# Fitting a small binder to a Lachnospiraceae integrase

How does a small protein hold on to a surface where lysines and arginines lie among aromatic rings and hydroxyl groups? Covering the nonpolar parts displaces water from their polar neighbours, which then need new partners. That was the problem posed by this site on a site-specific integrase from Lachnospiraceae.

The target sequence was: MNEKNSYWYQLKDGFIDFLREKGYGKSSYTHYRGQIDFLIRYANALGYTEYSPEIGQAFLESEARLREWNPKVLSFKATVIRHLDEYINGRNYTFARLRIFYQCPECFESELDAFLQTLRDEGYKEITIRQYRTQLVKMLRCFSENGIASWKDVNAGCVQQAFGESANRAIFATYARKFFAYLVGRELQPPIIQAYSLRYVIQRGCHPSTHMKK

The starting minibinder, 94 residues long, was: MSKLEKLLTDEVVKESVSAYQSMFDEFFGNGEIDDIDDLIDNNAEILYDYYKFNYGVEVPKSKLKKMLTDYNDNDFYSDDPVKAFRKKFEKVLK

Structure prediction before any mutation:
């Protein structure tokens, strides 16, 4: 029967309370707590009496060898250990992360910004608007890298190329479809590209990699 | 097959699960999102758009958020995540 006042439970409770104080929701700190429980079992099984970042790294290496974890589970475990290490290094630290801000090609920026504002006006959360922007800018940069500098030149081929570079084509197609529907309502793209780009992705089974040459 | 029945096919349910799991790893594991509730809000809104634009079905965002919260809390590591998602998604569509 576990005691709440042991060193490990005090570390866990302190870390989770800190996450809650920073505004983390229940779904988030529930997952963090679960990973700390795995870490504590690992540390206790090896006779460790105190946590250190070296133990955190050994835990991650052990978990990677334990079984064939889904890569996202391993990535999350690493994130939890990174945040725990940051927590124990001081009370005044903040969770800092570099947000990647992709530059939109100038020729497309006005329409992109107007579209994102429509999402804001519809009540979409800011995180969703940022993800829309990130994915759409990746597509628009792909257009620019292929010499497309105007909506008139956008064609099925350049959209298909951008979809082929996406890790999740169904979700990418969803972002693109909503944006293209907005552009069609403003008569800014050839009508044919809307149909081909979205149907083409669906017809190919929405797989992250192309199946044509693999 | 009705529009609602199409959302419960293996293809659509597998894609819904894949989209959530992929965003979990891509955004949370890479440090772009450090709050799973933000991830759930994002996915509820994206799945709303996915069902609307691909299948013509408007599933309320609030119901998707509640379902994804429950799925994340109770079923994320399930041995059969597609079956678990489908079971909860059926309730949302009623």
């Amino acid at each position: 029967m576990n005691e709440k006042n042991s060193y490990w439970y005090q570390l866990k409770d302190g870390f989770i309370d800190f996450l809650r104080e920073k505004g983390y929701g229940k779904s988030s700190y529930t997952h963090y707590r679960g990973q700390i429980d795995f870490l504590i079992r690992y540390a206790n099984a090896l006779g460790y009496t105190e946590y250190s970042p070296e133990i955190g790294q050994a835990f991650l290496e052990s978990e990677a060898r334990l079984r064939e974890w889904n890569p996202k589970v391993l990535s999350f475990k690493a994130t939890v250990i990174r945040h725990l290490d940051e927590y124990i290094n001081g009370r005044n630290y903040t969770f800092a992360r570099l947000r990647i801000f992709y530059q939109c090609p100038e020729c497309f920026e006005s329409e992109l910004d107007a579209f994102l504002q429509t999402l804001r006006d519809e009540g979409y959360k800011e995180i969703t608007i940022r993800q829309y922007r990130t994915q759409l800018v990746k597509m628009l940069r792909c257009f620019s890298e292929n010499g497309i500098a105007s909506w008139k030149d956008v064609n099925a081929g350049c959209v298909q190329q951008a979809f082929g570079e996406s890790a999740n084509r169904a979700i990418f197609a969803t972002y693109a479809r909503k944006f293209f529907a907005y552009l069609v309502g403003r008569e800014l793209q050839p009508p044919i590209i809307q149909a081909y780009s979205l149907r083409y992705v669906i017809q190919r089974g929405c797989h992250p990699s192309t199946h044509m040459k693999k | 097959m009705s529009k609602l029945e199409k959302l419960l096919t293996d293809e659509v349910v597998k894609e819904s699960v894949s989209a959530y799991q992929s965003m979990f790893d891509e955004f949370f594991g890479n440090g772009e999102i450090d709050d799973i509730d933000d991830l759930i809000d994002n996915n509820a809104e994206i799945l709303y758009d996915y069902y609307k634009f691909n299948y013509g079905v408007e599933v309320p965002k609030s119901k998707l958020k509640k379902m994804l919260t429950d799925y994340n809390d109770n079923d994320f590591y399930s041995d059969d995540p597609v079956k678990a998602f489908r079971k909860k998604f059926e309730k949302v569509l009623k």

The structures and binding effects that follow, however believable, were computed and not measured. Each candidate was made by mutating the template, meaning the best binder up to that point.

## Helix 2 and its neighbours

The first candidate carried Glu15→Leu, Ile33→Leu and Asp73→Phe, and it ranked far below the starting design. In the template, Glu15 on helix 2 had rested against target Ala170, loop residue Ile33 against target Ile127, and Asp73 on helix 4 had hydrogen-bonded to target Ser27. A phenylalanine side chain cannot make that bond, but the complex could not be modelled reliably, so the cause stayed open.

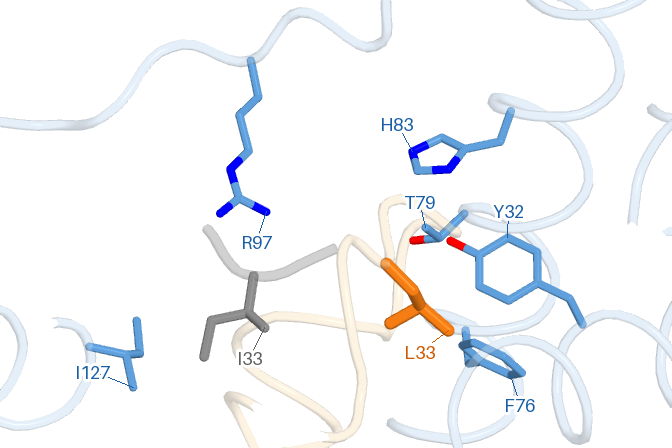
Ile33→Leu is laid onto the template's pose near target Phe76 and Ile127, with the old side chain gray, the new one orange and target residues blue. The close-ups each come from a single predicted structure, whose polar contacts are dashed; the text goes by what most predictions agree on, which may be fewer bonds.

Tyr20→Ile, Glu26→Asp and Glu45→Asp gave a poorer predicted binder. The first two positions, on helix 2, had little hold on the target. On helix 3, however, Glu45 had hydrogen-bonded to target Thr128 and the backbone of target Lys125. Aspartate kept the charge but lost these bonds as the binder shifted, suggesting that reach mattered.

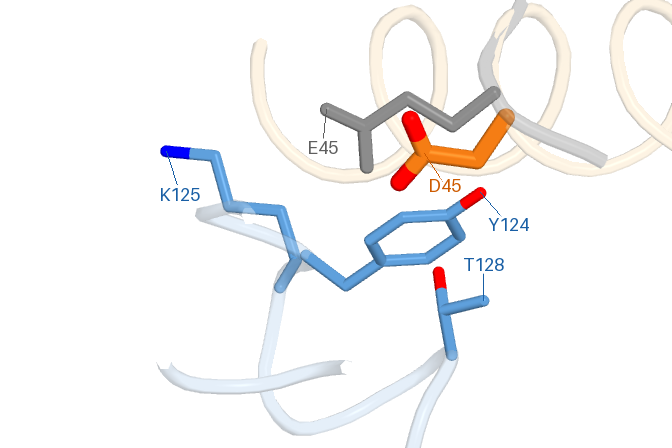
Glu45→Asp appears beside target Tyr124, Lys125 and Thr128, with the old binder laid onto the new pose.

With Asp25→Glu, Glu32→Phe and Tyr77→Phe, predicted binding was essentially unchanged, and the template was kept. Binder position 25 lost its hydrogen bond to target Ser75, and loop position 77 lost its bond to target His31. In the shifted pose, Phe77 added packing against target Gln35 and Phe76, while binder Phe32 lay against target Arg99. The new packing may have offset the lost bonds.

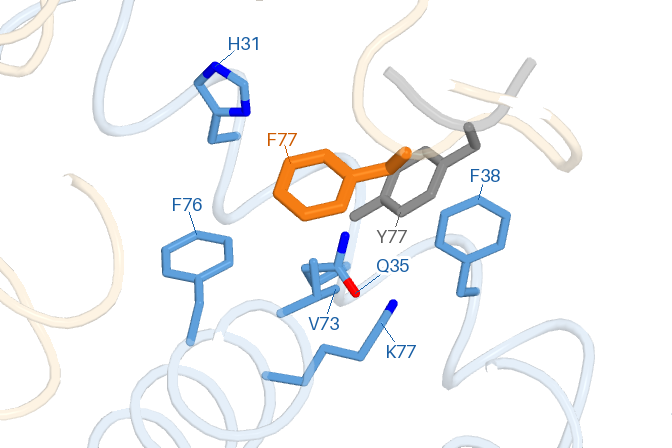
Tyr77→Phe is shown among target His31, Gln35, Val73 and Phe76.

Glu15→Met, Phe28→Leu and Glu45→Lys greatly impaired predicted binding. No dependable pose emerged. The template's Phe28, on helix 2, had nestled against target Tyr32 and Phe76, which leucine might cover less well. Lysine at binder position 45 would also have brought a positive charge close to target Lys125.

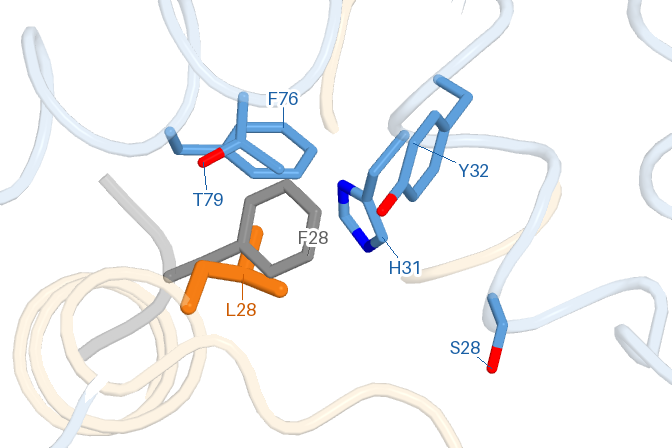
Phe28→Leu is shown with target Tyr32, Phe76 and Thr79.

The modelled interaction got weaker with Glu15→Tyr, Phe28→Thr and Asp73→Ser. The binder moved, and its Tyr15 reached target Ile202 as well as Ala170. However, the small Thr28 held target Phe76 without Tyr32, and Ser73 made no bond to target Ser27. These losses plausibly outweighed the gain.

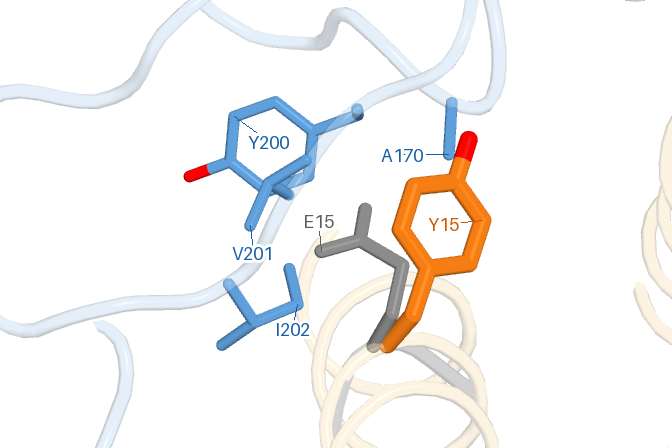
Glu15→Tyr appears near target Ala170 and Ile202, with the old binder laid onto the new pose.

Gln21→Asp, Gly29→Ser and Tyr50→Met produced a far better predicted binder. On helix 2, Gln21 had only grazed target Lys72, whereas Asp21 formed a salt bridge with it and a hydrogen bond to target Asn70. Binder position 29 exchanged a backbone bond to target Thr79 for a bond to target Ser75. On helix 3, flexible Met50 settled against target Ala170 and Thr174, which the tyrosine had scarcely met. Charge pairing and closer fit may both have helped, though no mutation was tested alone. All three entered the template.

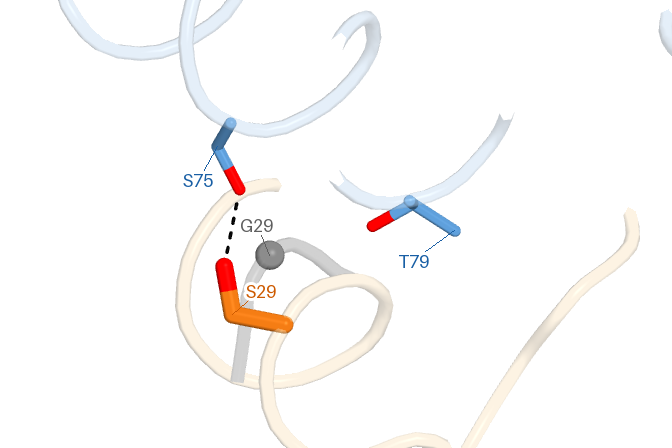
Gly29→Ser is shown beside target Ser75 and Thr79.

## The central loop and helix 3

Next came Glu32→Tyr, Asp38→Glu and Asn72→Thr, and this candidate ranked higher. In the binder's loop, Glu32 had formed a salt bridge with target Arg99; Tyr32 lay against that arginine instead, as aromatic rings often do. Binder position 38 had no lasting contact either way, and position 72 kept its backbone bond to target His31. Binder Asp25 also gained packing against target Pro71 and Lys72, so the benefit may have been partly indirect. This candidate became the template.

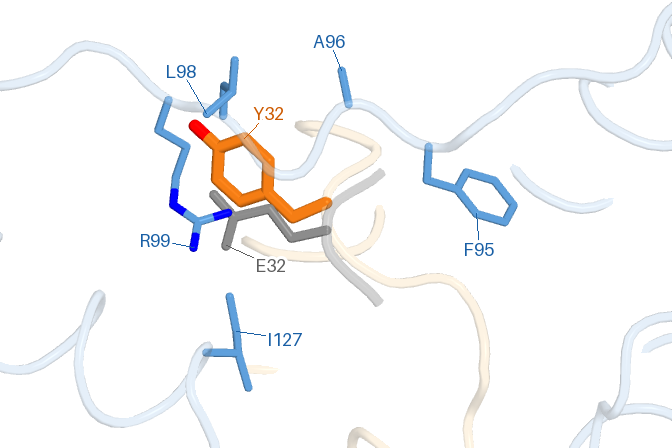
Glu32→Tyr is shown with target Phe95, Arg99 and Ile127.

Asp34→Ser, Asp41→Lys and Asp73→Glu weakened the modelled interaction. Loop residue Asp34 had hydrogen-bonded to target Tyr24 and His83, but serine merely leaned on the tyrosine. On helix 3, Lys41 replaced a salt bridge to target Lys125 with a meeting of like charges, and on helix 4, Glu73 lost the bond to target Ser27. Any of these could have contributed.

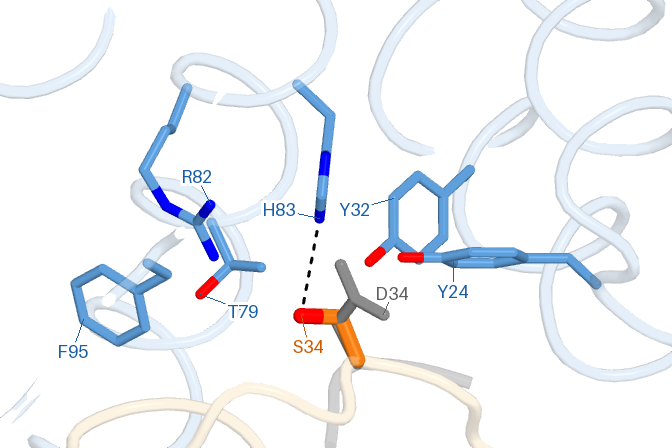
Asp34→Ser is shown among target Tyr24, Tyr32 and His83.

A candidate with Glu45→Asp, Met50→Tyr and Asn54→Asp ranked far lower. All three positions lay on helix 3. Neither Asp45 nor Tyr50 kept a stable contact, and Asp54 lost the hydrogen bonds that asparagine had made to target Thr174 and Arg177. Offering an acid near an arginine had not been enough to create a salt bridge.

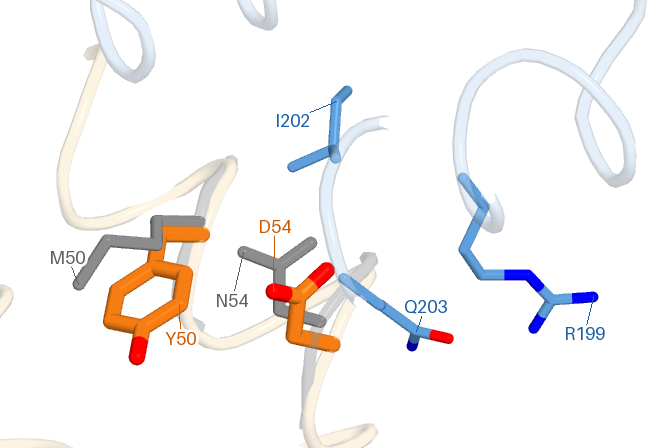
Asn54→Asp and Met50→Tyr appear with target Arg199, Ile202 and Gln203, with the old binder laid onto the new pose.

Combining Asp21→Ile, Glu45→Asp and Tyr55→Phe made a much poorer predicted binder. It could not be placed with confidence, leaving only the old contacts as a guide. Isoleucine could not have kept the salt bridge to target Lys72, and the acid facing target Thr128 was again shortened. Binder Tyr55 had only brushed target Arg199.

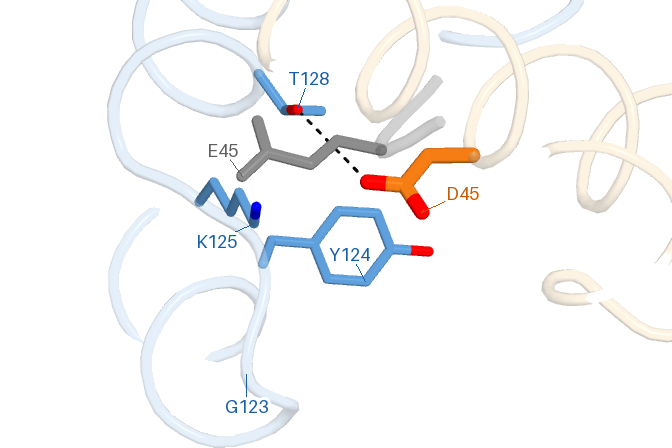
Glu45→Asp is shown beside target Gly123, Tyr124, Lys125 and Thr128.

With Phe28→Tyr, Asp34→Ala and Glu45→Arg, the modelled interaction became much weaker. The binder's new tyrosine still lay against target Phe76 and Thr79. Alanine, however, gave up the hydrogen bonds to target Tyr24 and His83, and arginine retained only packing against target Tyr124. Losing the acids seemed the likelier explanation, although the added hydroxyl could not be cleared.

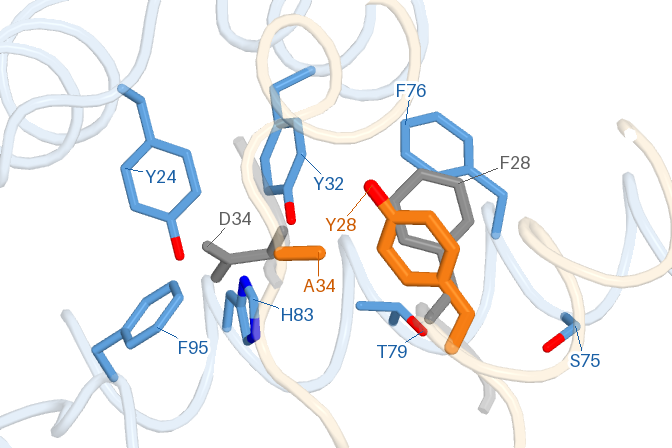
Phe28→Tyr and Asp34→Ala are shown with target Tyr24, Phe76, Thr79 and His83.

Ile36→Leu, Met50→Ala and Phe53→Tyr, spread along helix 3, sharply impaired predicted binding. Ile36 had fitted among target Ser27, Ser28, His31 and Phe76, of which leucine kept only Ser27. Alanine no longer reached target Thr174, and tyrosine held target Arg177 but lost Lys178 and Ala181. The pose shifted and helix 2 shed contacts too, as though this packing had helped seat the whole binder.

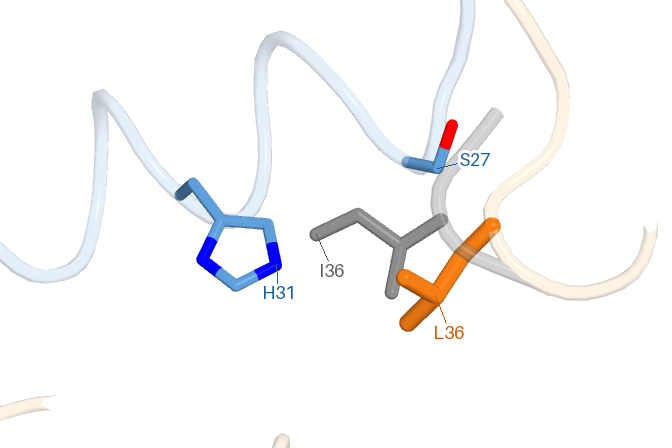
Ile36→Leu appears beside target Ser27 and His31, with the old binder laid onto the new pose.

The candidate bearing Glu15→Leu, Ala19→Ser and Asp49→Gln fell far down the ranking, and its placement was uncertain. On helix 3, Asp49 had hydrogen-bonded to target Tyr124 and Tyr132 and paired with target Lys178, a salt bridge that neutral glutamine could not supply. On helix 2, serine put a hydroxyl where Ala19 had met the nonpolar target Ile171, another possible cost.

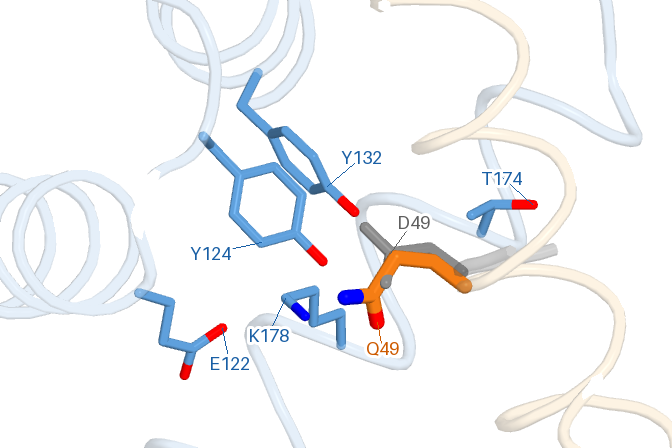
Asp49→Gln is laid onto the template's pose near target Tyr124, Tyr132 and Lys178.

Tyr32→Glu, Asn42→Glu and Met50→Phe yielded a far poorer predicted binder, with no trustworthy pose. On helix 3, Asn42 had hydrogen-bonded to target Thr128 and Gln131; glutamate is longer and lacks the amide's donor group. A rigid ring also replaced the methionine beside target Thr174. These seemed likelier causes than binder Glu32, which earlier templates had accommodated.

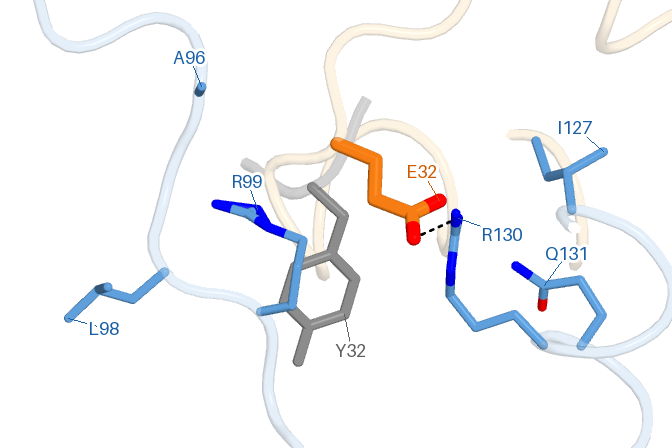
Tyr32→Glu is shown with target Arg99, Ile127 and Arg130.

## Around the target's Lys72 and Ser28

Predicted binding suffered greatly with Asp21→Tyr, Phe27→Gln and Lys61→Leu. Binder Tyr21 lay against target Lys72 and Val73, but lacked the salt bridge and the hydrogen bond to target Asn70. Further along helix 2, Gln27 kept target Ile127 and lost Gln131, while position 61 on helix 4 gave up only a marginal contact. The added packing apparently did not make up for these losses.

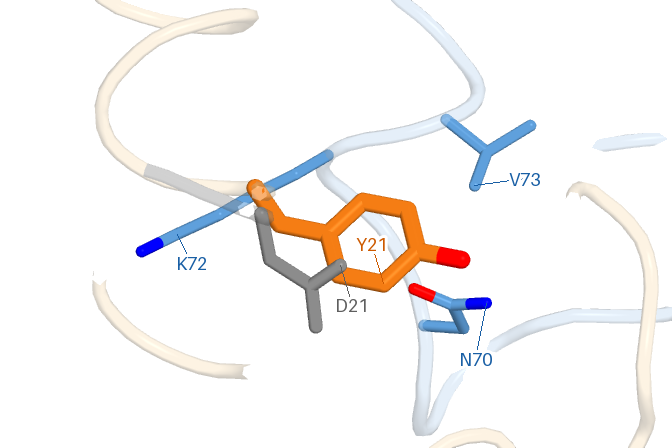
Asp21→Tyr is shown beside target Asn70, Lys72 and Val73.

Asp37→Glu, Phe76→Met and Asp79→Asn ranked far below the template, and no reliable complex was obtained. Early in helix 3, Asp37 had hydrogen-bonded to target Ser28 and the backbone of target Gly25, an arrangement that a longer acid might disturb. The binder's loop residue Phe76 had sat among target His31, Lys72, Val73 and Phe76, where methionine would offer no flat ring. Binder Asp79 had hardly engaged the target.

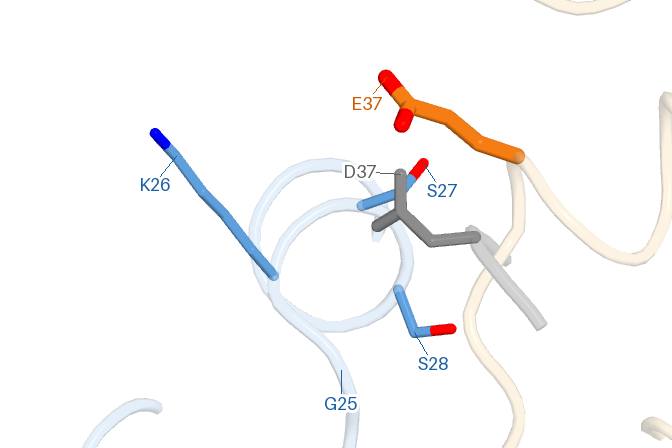
Asp37→Glu is shown with target Gly25, Lys26, Ser27 and Ser28.

## The interface as a whole

The best design was the seventh candidate, a far better predicted binder than the start. It carried Gln21→Asp, Gly29→Ser, Glu32→Tyr, Asp38→Glu, Tyr50→Met and Asn72→Thr.

Its sequence was: MSKLEKLLTDEVVKESVSAYDSMFDEFFSNGYIDDIDELIDNNAEILYDMYKFNYGVEVPKSKLKKMLTDYTDNDFYSDDPVKAFRKKFEKVLK

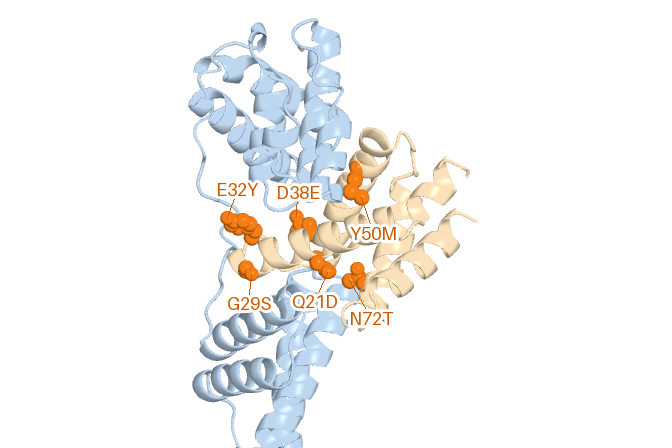
The final complex is shown with the target pale blue, the binder pale orange and the side chains that differ from the start as orange spheres.

Because mutations always came in groups, the preferences of single positions remained inferences. The predictions favored binder acids placed within reach of particular target partners: Asp21 for Asn70 and Lys72, Asp34 for Tyr24 and His83, Glu45 for Thr128 and the Lys125 backbone, and Asp49 for Tyr124, Tyr132 and Lys178. The binder's Asp37, Asp41, Asp73, Asn42 and Asn54 extended this polar network.

For packing, they favored aromatic rings at binder positions 27, 28, 32, 53 and 76, branched isoleucine at 36, and flexible methionine at 50 against target Thr174. They disfavored candidates that removed or reversed the key charges, put a ring or alanine in place of binder Met50, or replaced binder Glu15, whose modest contact did not explain that pattern. Even charge-preserving swaps at binder positions 37, 45 and 73 appeared only in poorer predicted binders, so the models seemed to ask for the right side-chain length as well as the right charge.